Side-chain replacements in a nanobody designed against a DUF596 protein

The target is a DUF596 domain-containing protein from Comamonadaceae, with the sequence: MIEKMLSDAEYEMVTYYGGGRSLYALWDSWENSESQSFETRRDTFVWILERLLREGRIKLHKNGVFWNSPIDEQIETFRNGFPISERDADERCTKPGAEPAYEGVGMNVWWFLDICPAGVAWREVDGSYAIAD

The starting binder is a nanobody (VHH) of 118 residues: QVQLQESGGGLVQAGGSLRLSCAASGTDFIIIYMGWYRQAPGKEREFVATINKYGKIKYADSVKGRFTISRDNAKNTVYLQMNSLKPEDTAVYYCAVVALGRGLRRYWGQGTQVTVSS

Modelled complex:
Amino acid sequence: MIEKMLSDAEYEMVTYYGGGRSLYALWDSWENSESQSFETRRDTFVWILERLLREGRIKLHKNGVFWNSPIDEQIETFRNGFPISERDADERCTKPGAEPAYEGVGMNVWWFLDICPAGVAWREVDGSYAIAD
Amino acid sequence: QVQLQESGGGLVQAGGSLRLSCAASGTDFIIIYMGWYRQAPGKEREFVATINKYGKIKYADSVKGRFTISRDNAKNTVYLQMNSLKPEDTAVYYCAVVALGRGLRRYWGQGTQVTVSS
Repeated sequence: MIEKMLSDAEYEMVTYYGGGRSLYALWDSWENSESQSFETRRDTFVWILERLLREGRIKLHKNGVFWNSPIDEQIETFRNGFPISERDADERCTKPGAEPAYEGVGMNVWWFLDICPAGVAWREVDGSYAIAD
Repeated sequence: QVQLQESGGGLVQAGGSLRLSCAASGTDFIIIYMGWYRQAPGKEREFVATINKYGKIKYADSVKGRFTISRDNAKNTVYLQMNSLKPEDTAVYYCAVVALGRGLRRYWGQGTQVTVSS
């Protein structure tokens, strides 16, 4: 269960700044997101995804194939896929064999570039979905 | 597209200083991270320092206290002030930028040689 929620005004600002863009934009789109604990930021991000999915504003896809599973299963995939902490993400990014360019940037970049299980498509005015990435 | 231009490398005696610069140019992108990585002959590329758009800085342990990263937001330029240079700092130094346009992308500079003589 998501513990952190945005007001309707905050949510609309998130969709204003992040709309049409990749999922990273949603991770970094509300006031003070960077200063929150990892757990609060993760839960808020997942809450944003769930709301956007249920409102029909977005679809998730893998390599252009849209996900058709129930929304709660899609959200659980994201929740279970996140690192346990920022430290866990940083350690995974720096172990032998890892791409050294992710040291120093960790979860803010590594996850969304290389690990994230899906991309996003945004609903257009004509009802079609445009992939953003 | 983001284009990167590095400068400031060269030959310096041990104990000396150099200042590297990397200017990012382009439109329609937000710069999320800027940073420096280095690669010595026969070794893997390694992290040196990063600075994010909020000013959060990280350093590799091997350079803490000697190197300073900074950013000029008006010029989209990152700097690496390298003091108390040692022969083991000899490497090609690469600027790296993570930028968000429609998607999130990582860009690398061409590299600049730093050689520290004993």

Residues are numbered sequentially along each chain, without an antibody numbering scheme. The site is largely helical and combines nonpolar side chains, including target Tyr24, Val105, Val109 and Leu113, with acidic ones, including Asp28, Glu34 and Glu99. The binder's CDR1 and CDR3 meet the nonpolar surface, CDR2 reaches Asp28 and Glu34, and framework residues cover the stretch from target Pro100 to Gly104. All structures and effects on binding are computed, and none has been tested experimentally. Each trial is compared with the baseline, the best design up to that point.

In the first trial, Leu104Ser in CDR3 is predicted to reduce target engagement greatly. The leucine packs against target Tyr24 and Leu113, whereas the serine variant cannot be placed on the target with confidence. A small polar side chain probably leaves this hydrophobic surface uncovered, and the baseline keeps its leucine.

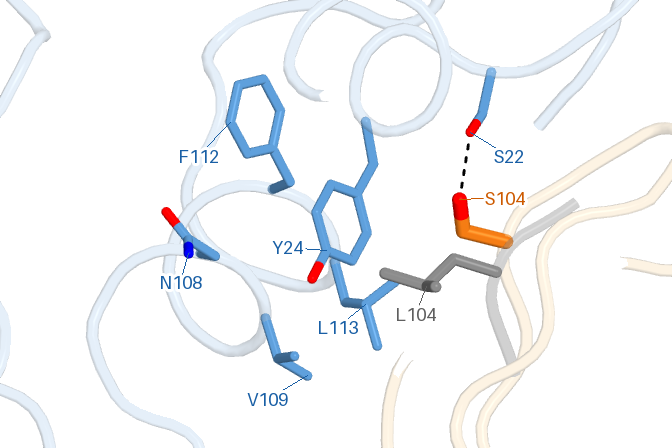
Leu104Ser near target Tyr24, Val109, Phe112 and Leu113, with the old side chain in gray, the new one in orange and target residues in blue. In every panel, a dashed line is a polar contact in that particular model; the discussion ignores those that don't recur across predictions.

The Ile32Leu replacement in CDR1 compromises predicted affinity and is set aside. Both isomers lie against target Tyr24, so the contacts do not explain the difference. The position of the side-chain branch may affect how closely each fits the ring.

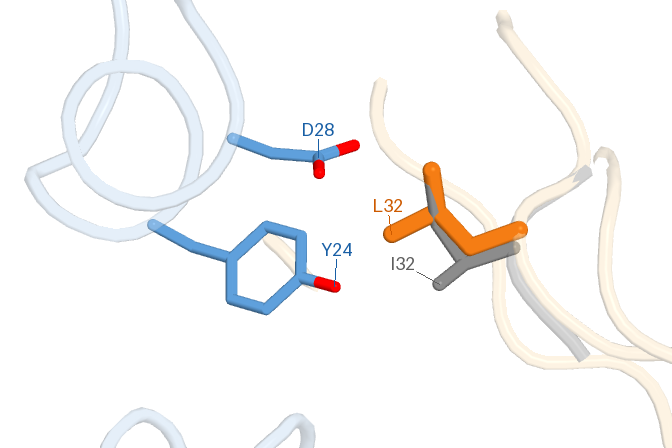
Ile32Leu with target Tyr24 and Asp28.

For the Arg106Leu variant, in CDR3, the computed strength of binding grows. Arginine forms a salt bridge with target Glu99 and packs against Ala101 and Tyr102; leucine rests on Glu99 and Ala101 without the charge pairing. Elsewhere, binder Arg45 meets target Pro100, and binder Asn52 loses its hydrogen bond to target Glu34. A compact nonpolar group may be worth more here than a salt bridge that must compete with water. This variant becomes the baseline.

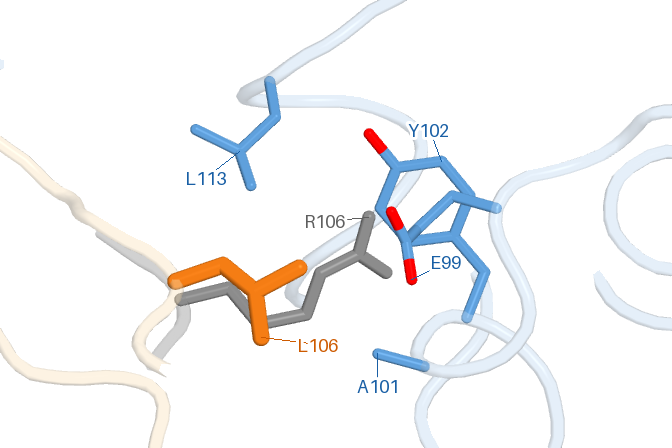
Arg106Leu with target Glu99, Ala101, Tyr102 and Leu113.

Applied to this new baseline, Gly103Ala in CDR3 yields a binder predicted to be equivalent. Glycine only grazes target Ser22 and Asp133, and alanine adds no more than a slight approach to Ala132. There appears to be room for a methyl group but little for it to grip, and the baseline is unchanged.

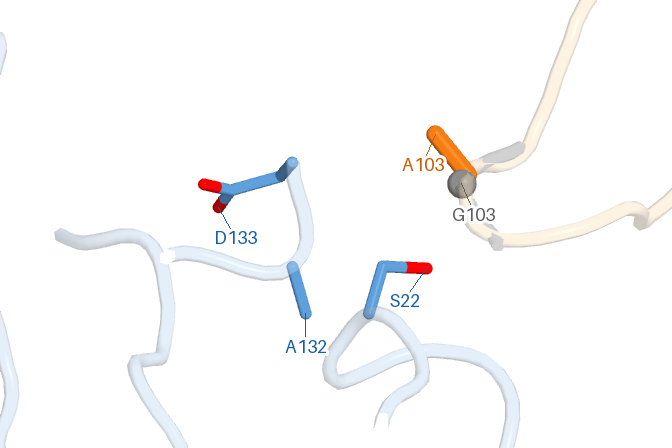
Gly103Ala with target Ser22, Ala132 and Asp133.

The prediction for the neighboring Arg102Trp is that it does little to binding. The backbone of the arginine is hydrogen-bonded to that of target Ser22, while tryptophan makes only glancing contact with Ser22, Ala132 and Asp133. Neither that bond nor the positive charge seems essential, but the replacement offers no advantage and is not retained.

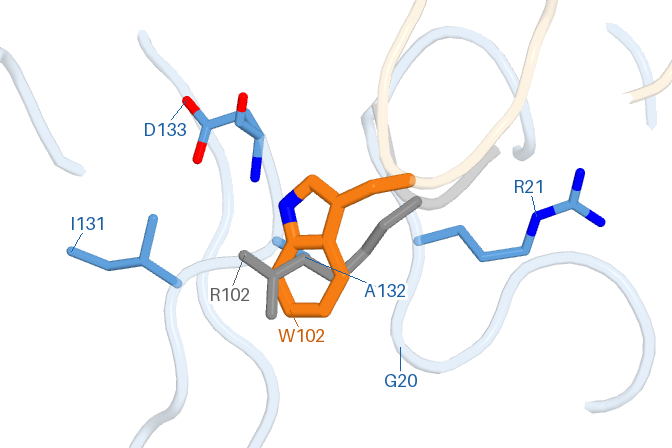
Arg102Trp with target Gly20, Arg21, Ile131, Ala132 and Asp133.

With Gly101Glu, also in CDR3, modeled target engagement is comparable to the baseline. Both residues sit at the fringe of target Arg21, and the glutamate forms no salt bridge with it. The added charge presumably stays in solvent, and glycine remains.

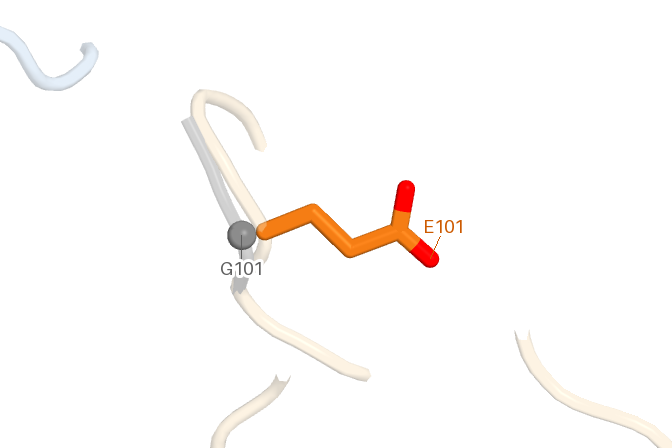
Gly101Glu, with no target residue near enough to be drawn.

The Tyr33Val replacement in CDR1 lowers predicted affinity. Tyrosine lies across target Val105, Asn108 and Val109 and hydrogen-bonds to Asn108, whereas valine reaches only Val105. Binder Lys58 also leaves target Gly104, although binder Leu104 gains contact with target Phe112. Valine may offer too little in exchange for the contacts it gives up, and it is not adopted.

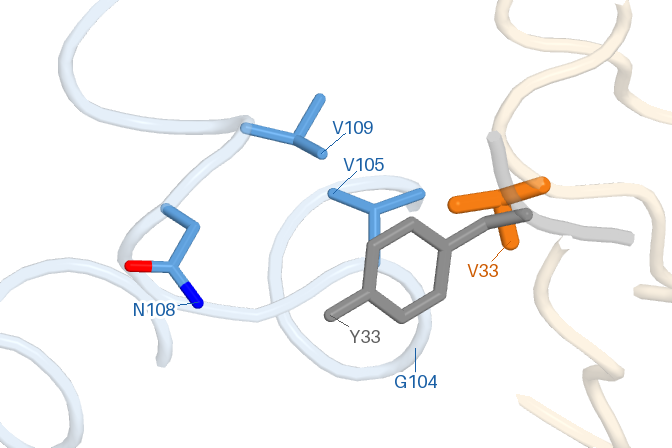
Tyr33Val with target Gly104, Val105, Asn108 and Val109.

For the Lys53Asn variant, in CDR2, the expected strength of binding persists. Lysine forms a salt bridge with target Asp28, which the shorter, neutral asparagine scarcely reaches. This ion pair therefore seems to contribute little on balance, perhaps because both charges are well solvated when apart. The baseline keeps lysine.

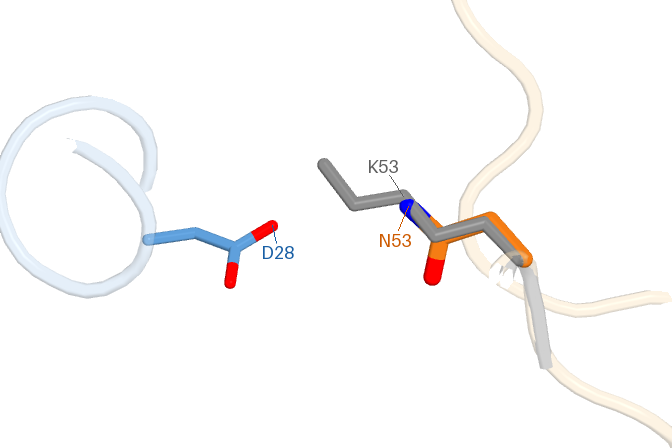
Lys53Asn with target Asp28.

Leu106Ala yields a looser binder in the prediction. Alanine gives up the leucine's packing against target Glu99 and Ala101 and only brushes Leu113, and binder Tyr33 also loses its hold on target Asn108. Read with Arg106Leu, this suggests that the position benefits from nonpolar bulk, beyond the mere removal of arginine. Leucine stays.

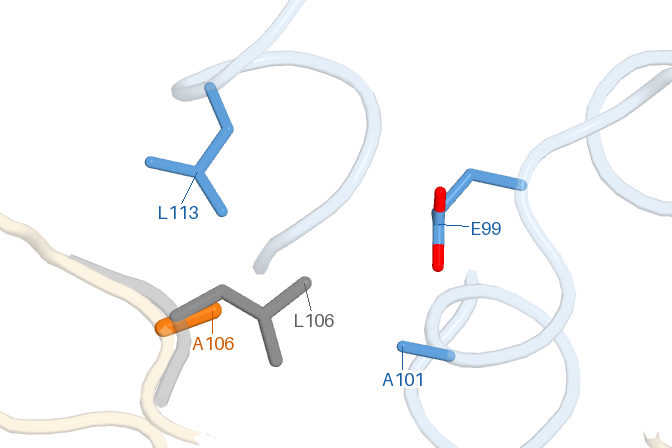
Leu106Ala with target Glu99, Ala101 and Leu113.

Lys53Arg is predicted to make no appreciable difference to binding. Arginine preserves the salt bridge with target Asp28 and adds a hydrogen bond to its backbone. Since lysine, asparagine and arginine fare alike, the position appears tolerant of different polar side chains, and the baseline stands.

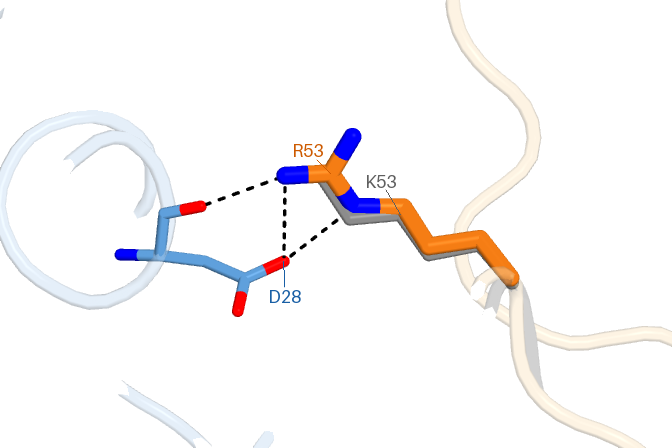
Lys53Arg with target Asp28.

The combined effect of Tyr54Pro in CDR2 and Leu104Ser on predicted engagement is a large reduction. In the baseline, Tyr54 hydrogen-bonds to target Asp28 and packs against Asp28 and Glu34, while Leu104 covers target Tyr24 and Leu113. The double variant has no reliable modeled position on the target and is discarded. Because Leu104Ser does this alone, the proline's own effect cannot be judged.

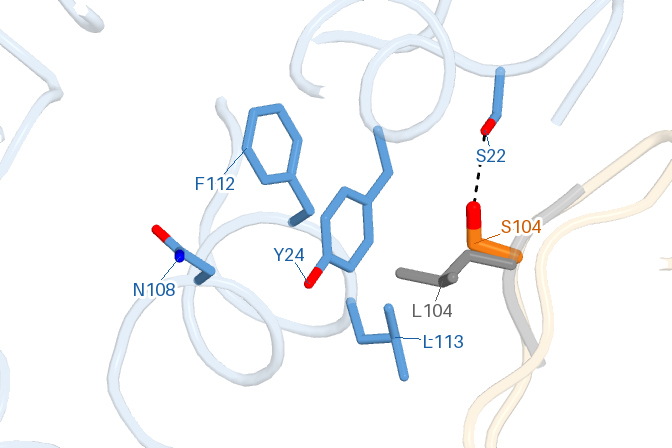
Leu104Ser with target Ser22, Tyr24, Phe112 and Leu113.

Together, Tyr33Ile and Gly103Val compromise computed affinity and are not carried forward. Isoleucine keeps the contact with target Val105 but loses those with Asn108 and Val109. At position 103, valine packs against target Asp133, and the adjacent binder Arg102 gains hydrogen bonds to the backbone of target Ile131 and Ala132. The resemblance to Tyr33Val points toward position 33, although this trial does not separate the replacements.

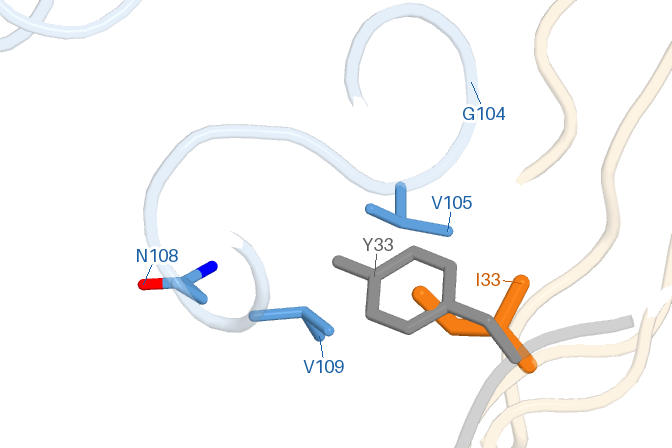
Tyr33Ile with target Gly104, Val105, Asn108 and Val109.

For the Gly103Glu variant, the predicted strength of binding holds steady. Glutamate packs against target Asp133, which glycine hardly meets, with no evident net cost from the like charges. This part of CDR3 is probably open enough for the carboxylate to remain hydrated. The baseline retains glycine.

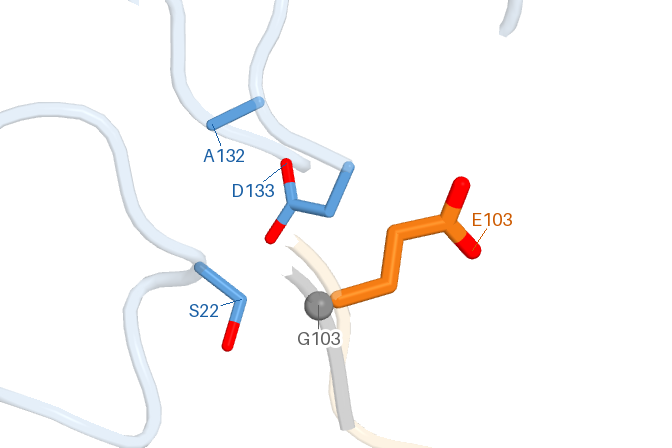
Gly103Glu with target Ser22, Ala132 and Asp133.

Tyr54Arg yields a binder predicted to be tighter. Where tyrosine offers packing and a hydrogen bond to target Asp28, arginine forms salt bridges with both Asp28 and Glu34 and still packs against Glu34. The hydrogen bond from binder Asn52 to Glu34 also returns, though it does so in several neutral trials too. A long cationic side chain plausibly suits this acidic patch well enough to offset the nearby positive charge of target Arg41. The variant becomes the baseline.

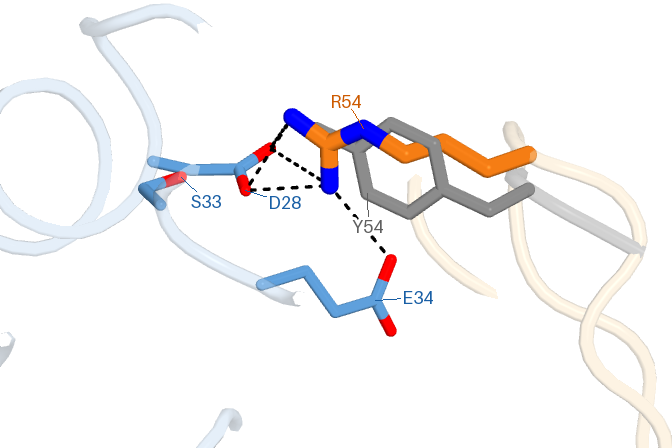
Tyr54Arg with target Asp28, Ser33 and Glu34.

The prediction for Ile30Tyr in CDR1, combined with Lys53Arg, is essentially unchanged binding. Position 30 shifts its packing from target Tyr17 to Arg21. Position 53 keeps its salt bridge with target Asp28 and trades a hydrogen bond to Tyr17 for one to the Asp28 backbone. The exchanged contacts appear to be of similar value, and neither replacement is kept.

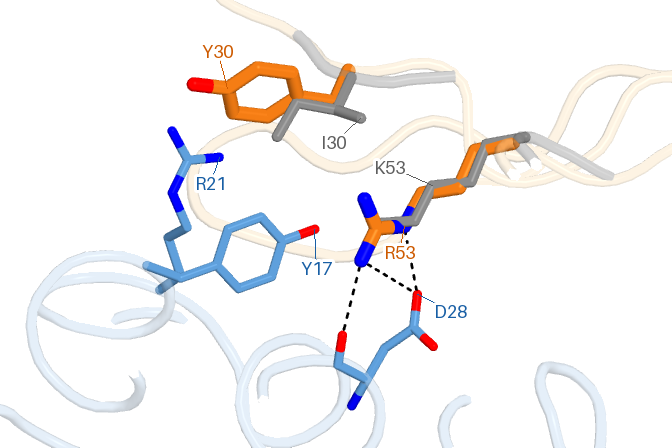
Ile30Tyr and Lys53Arg with target Tyr17, Arg21 and Asp28.

With Asn52Asp in CDR2, modeled engagement is reduced relative to the baseline. Asparagine hydrogen-bonds to target Glu34, whereas aspartate has no lasting contact with the target. Binder Arg54 also loses its salt bridge and packing with Glu34, and binder Lys53 its hydrogen bond to target Tyr17. Exchanging a hydrogen-bond donor for a negative charge probably repels Glu34 and disturbs the neighboring contacts, so asparagine is retained.

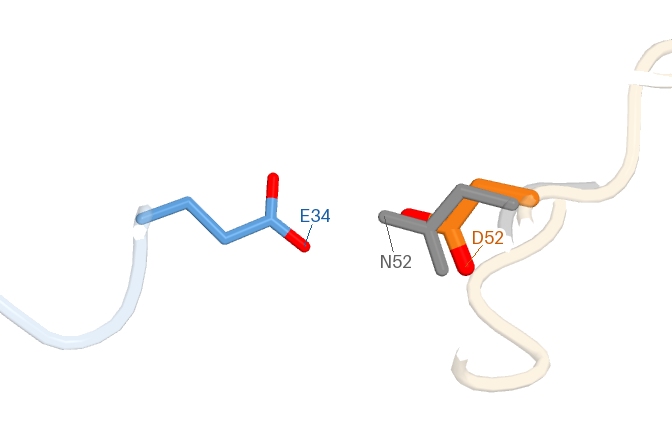
Asn52Asp with target Glu34.

The paired CDR1 replacements Phe29Ser and Tyr33Asp boost predicted affinity. Neither residue at position 29 makes sustained contact with the target, and Asp33 packs only against target Val105, giving up the tyrosine's contacts with Asn108 and Val109. Binder Val98 gains packing on target Val105, and binder Lys58 leaves target Gly104 for a hydrogen bond to the Glu103 backbone. Binder Tyr37 loses its own bond to that backbone, and binder Leu100 its packing on target Arg21. These contacts do not explain the gain, since valine and isoleucine at position 33 lose the same partners in variants that fare worse. Neither replacement can be credited alone, and both enter the baseline.

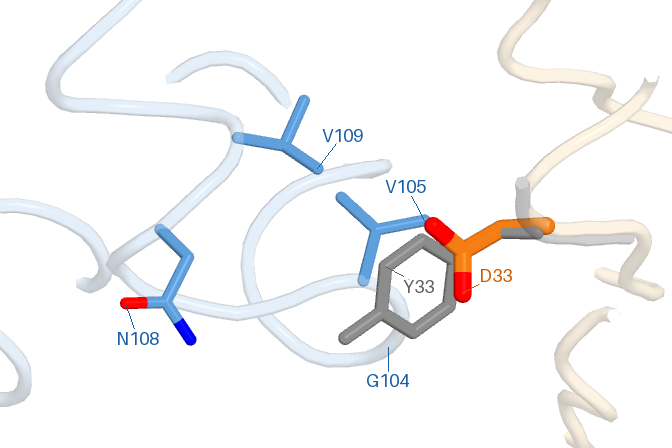
Tyr33Asp with target Gly104, Val105, Asn108 and Val109.

The best design overall carries Phe29Ser, Tyr33Asp, Tyr54Arg and Arg106Leu. It is predicted to bind far better than the starting nanobody, with a confidently modeled interface. Its sequence is: QVQLQESGGGLVQAGGSLRLSCAASGTDSIIIDMGWYRQAPGKEREFVATINKRGKIKYADSVKGRFTISRDNAKNTVYLQMNSLKPEDTAVYYCAVVALGRGLRLYWGQGTQVTVSS

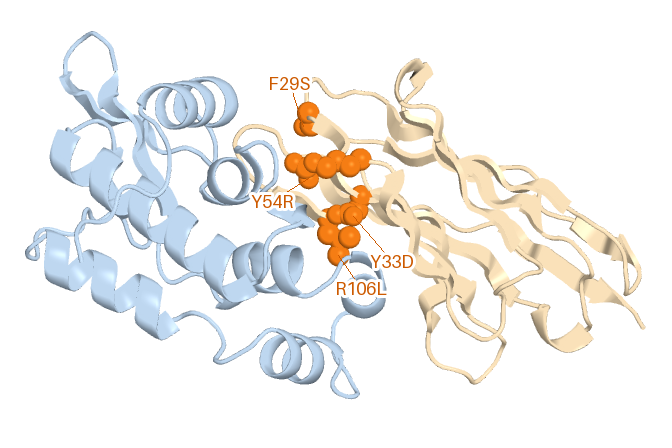
The final complex, with the target in pale blue, the binder in pale orange and side chains that differ from the start as orange spheres.

Against this target, the predictions favor nonpolar packing at binder positions 104, 106 and 32. Leucine suits position 104, against target Tyr24, Val109 and Leu113, and serine there is the most damaging single replacement. Leucine is preferred to arginine or alanine at 106, over target Glu99 and Ala101, and isoleucine to leucine at 32, against Tyr24. Binder Val98 and Leu100 and framework residues Tyr37, Phe47, Thr50 and Trp108 add further packing, but their preferences are untested.

At the acidic patch of target Asp28 and Glu34, the predictions favor arginine at binder position 54 and a neutral hydrogen-bond donor at 52, where a negative charge is best avoided. At position 33 they disfavor valine and probably isoleucine, while aspartate is supported only alongside Ser29. Positions 53 and 101 to 103 tolerate the single replacements tried without predicted gain, even when these add a hydrogen bond or a packing contact.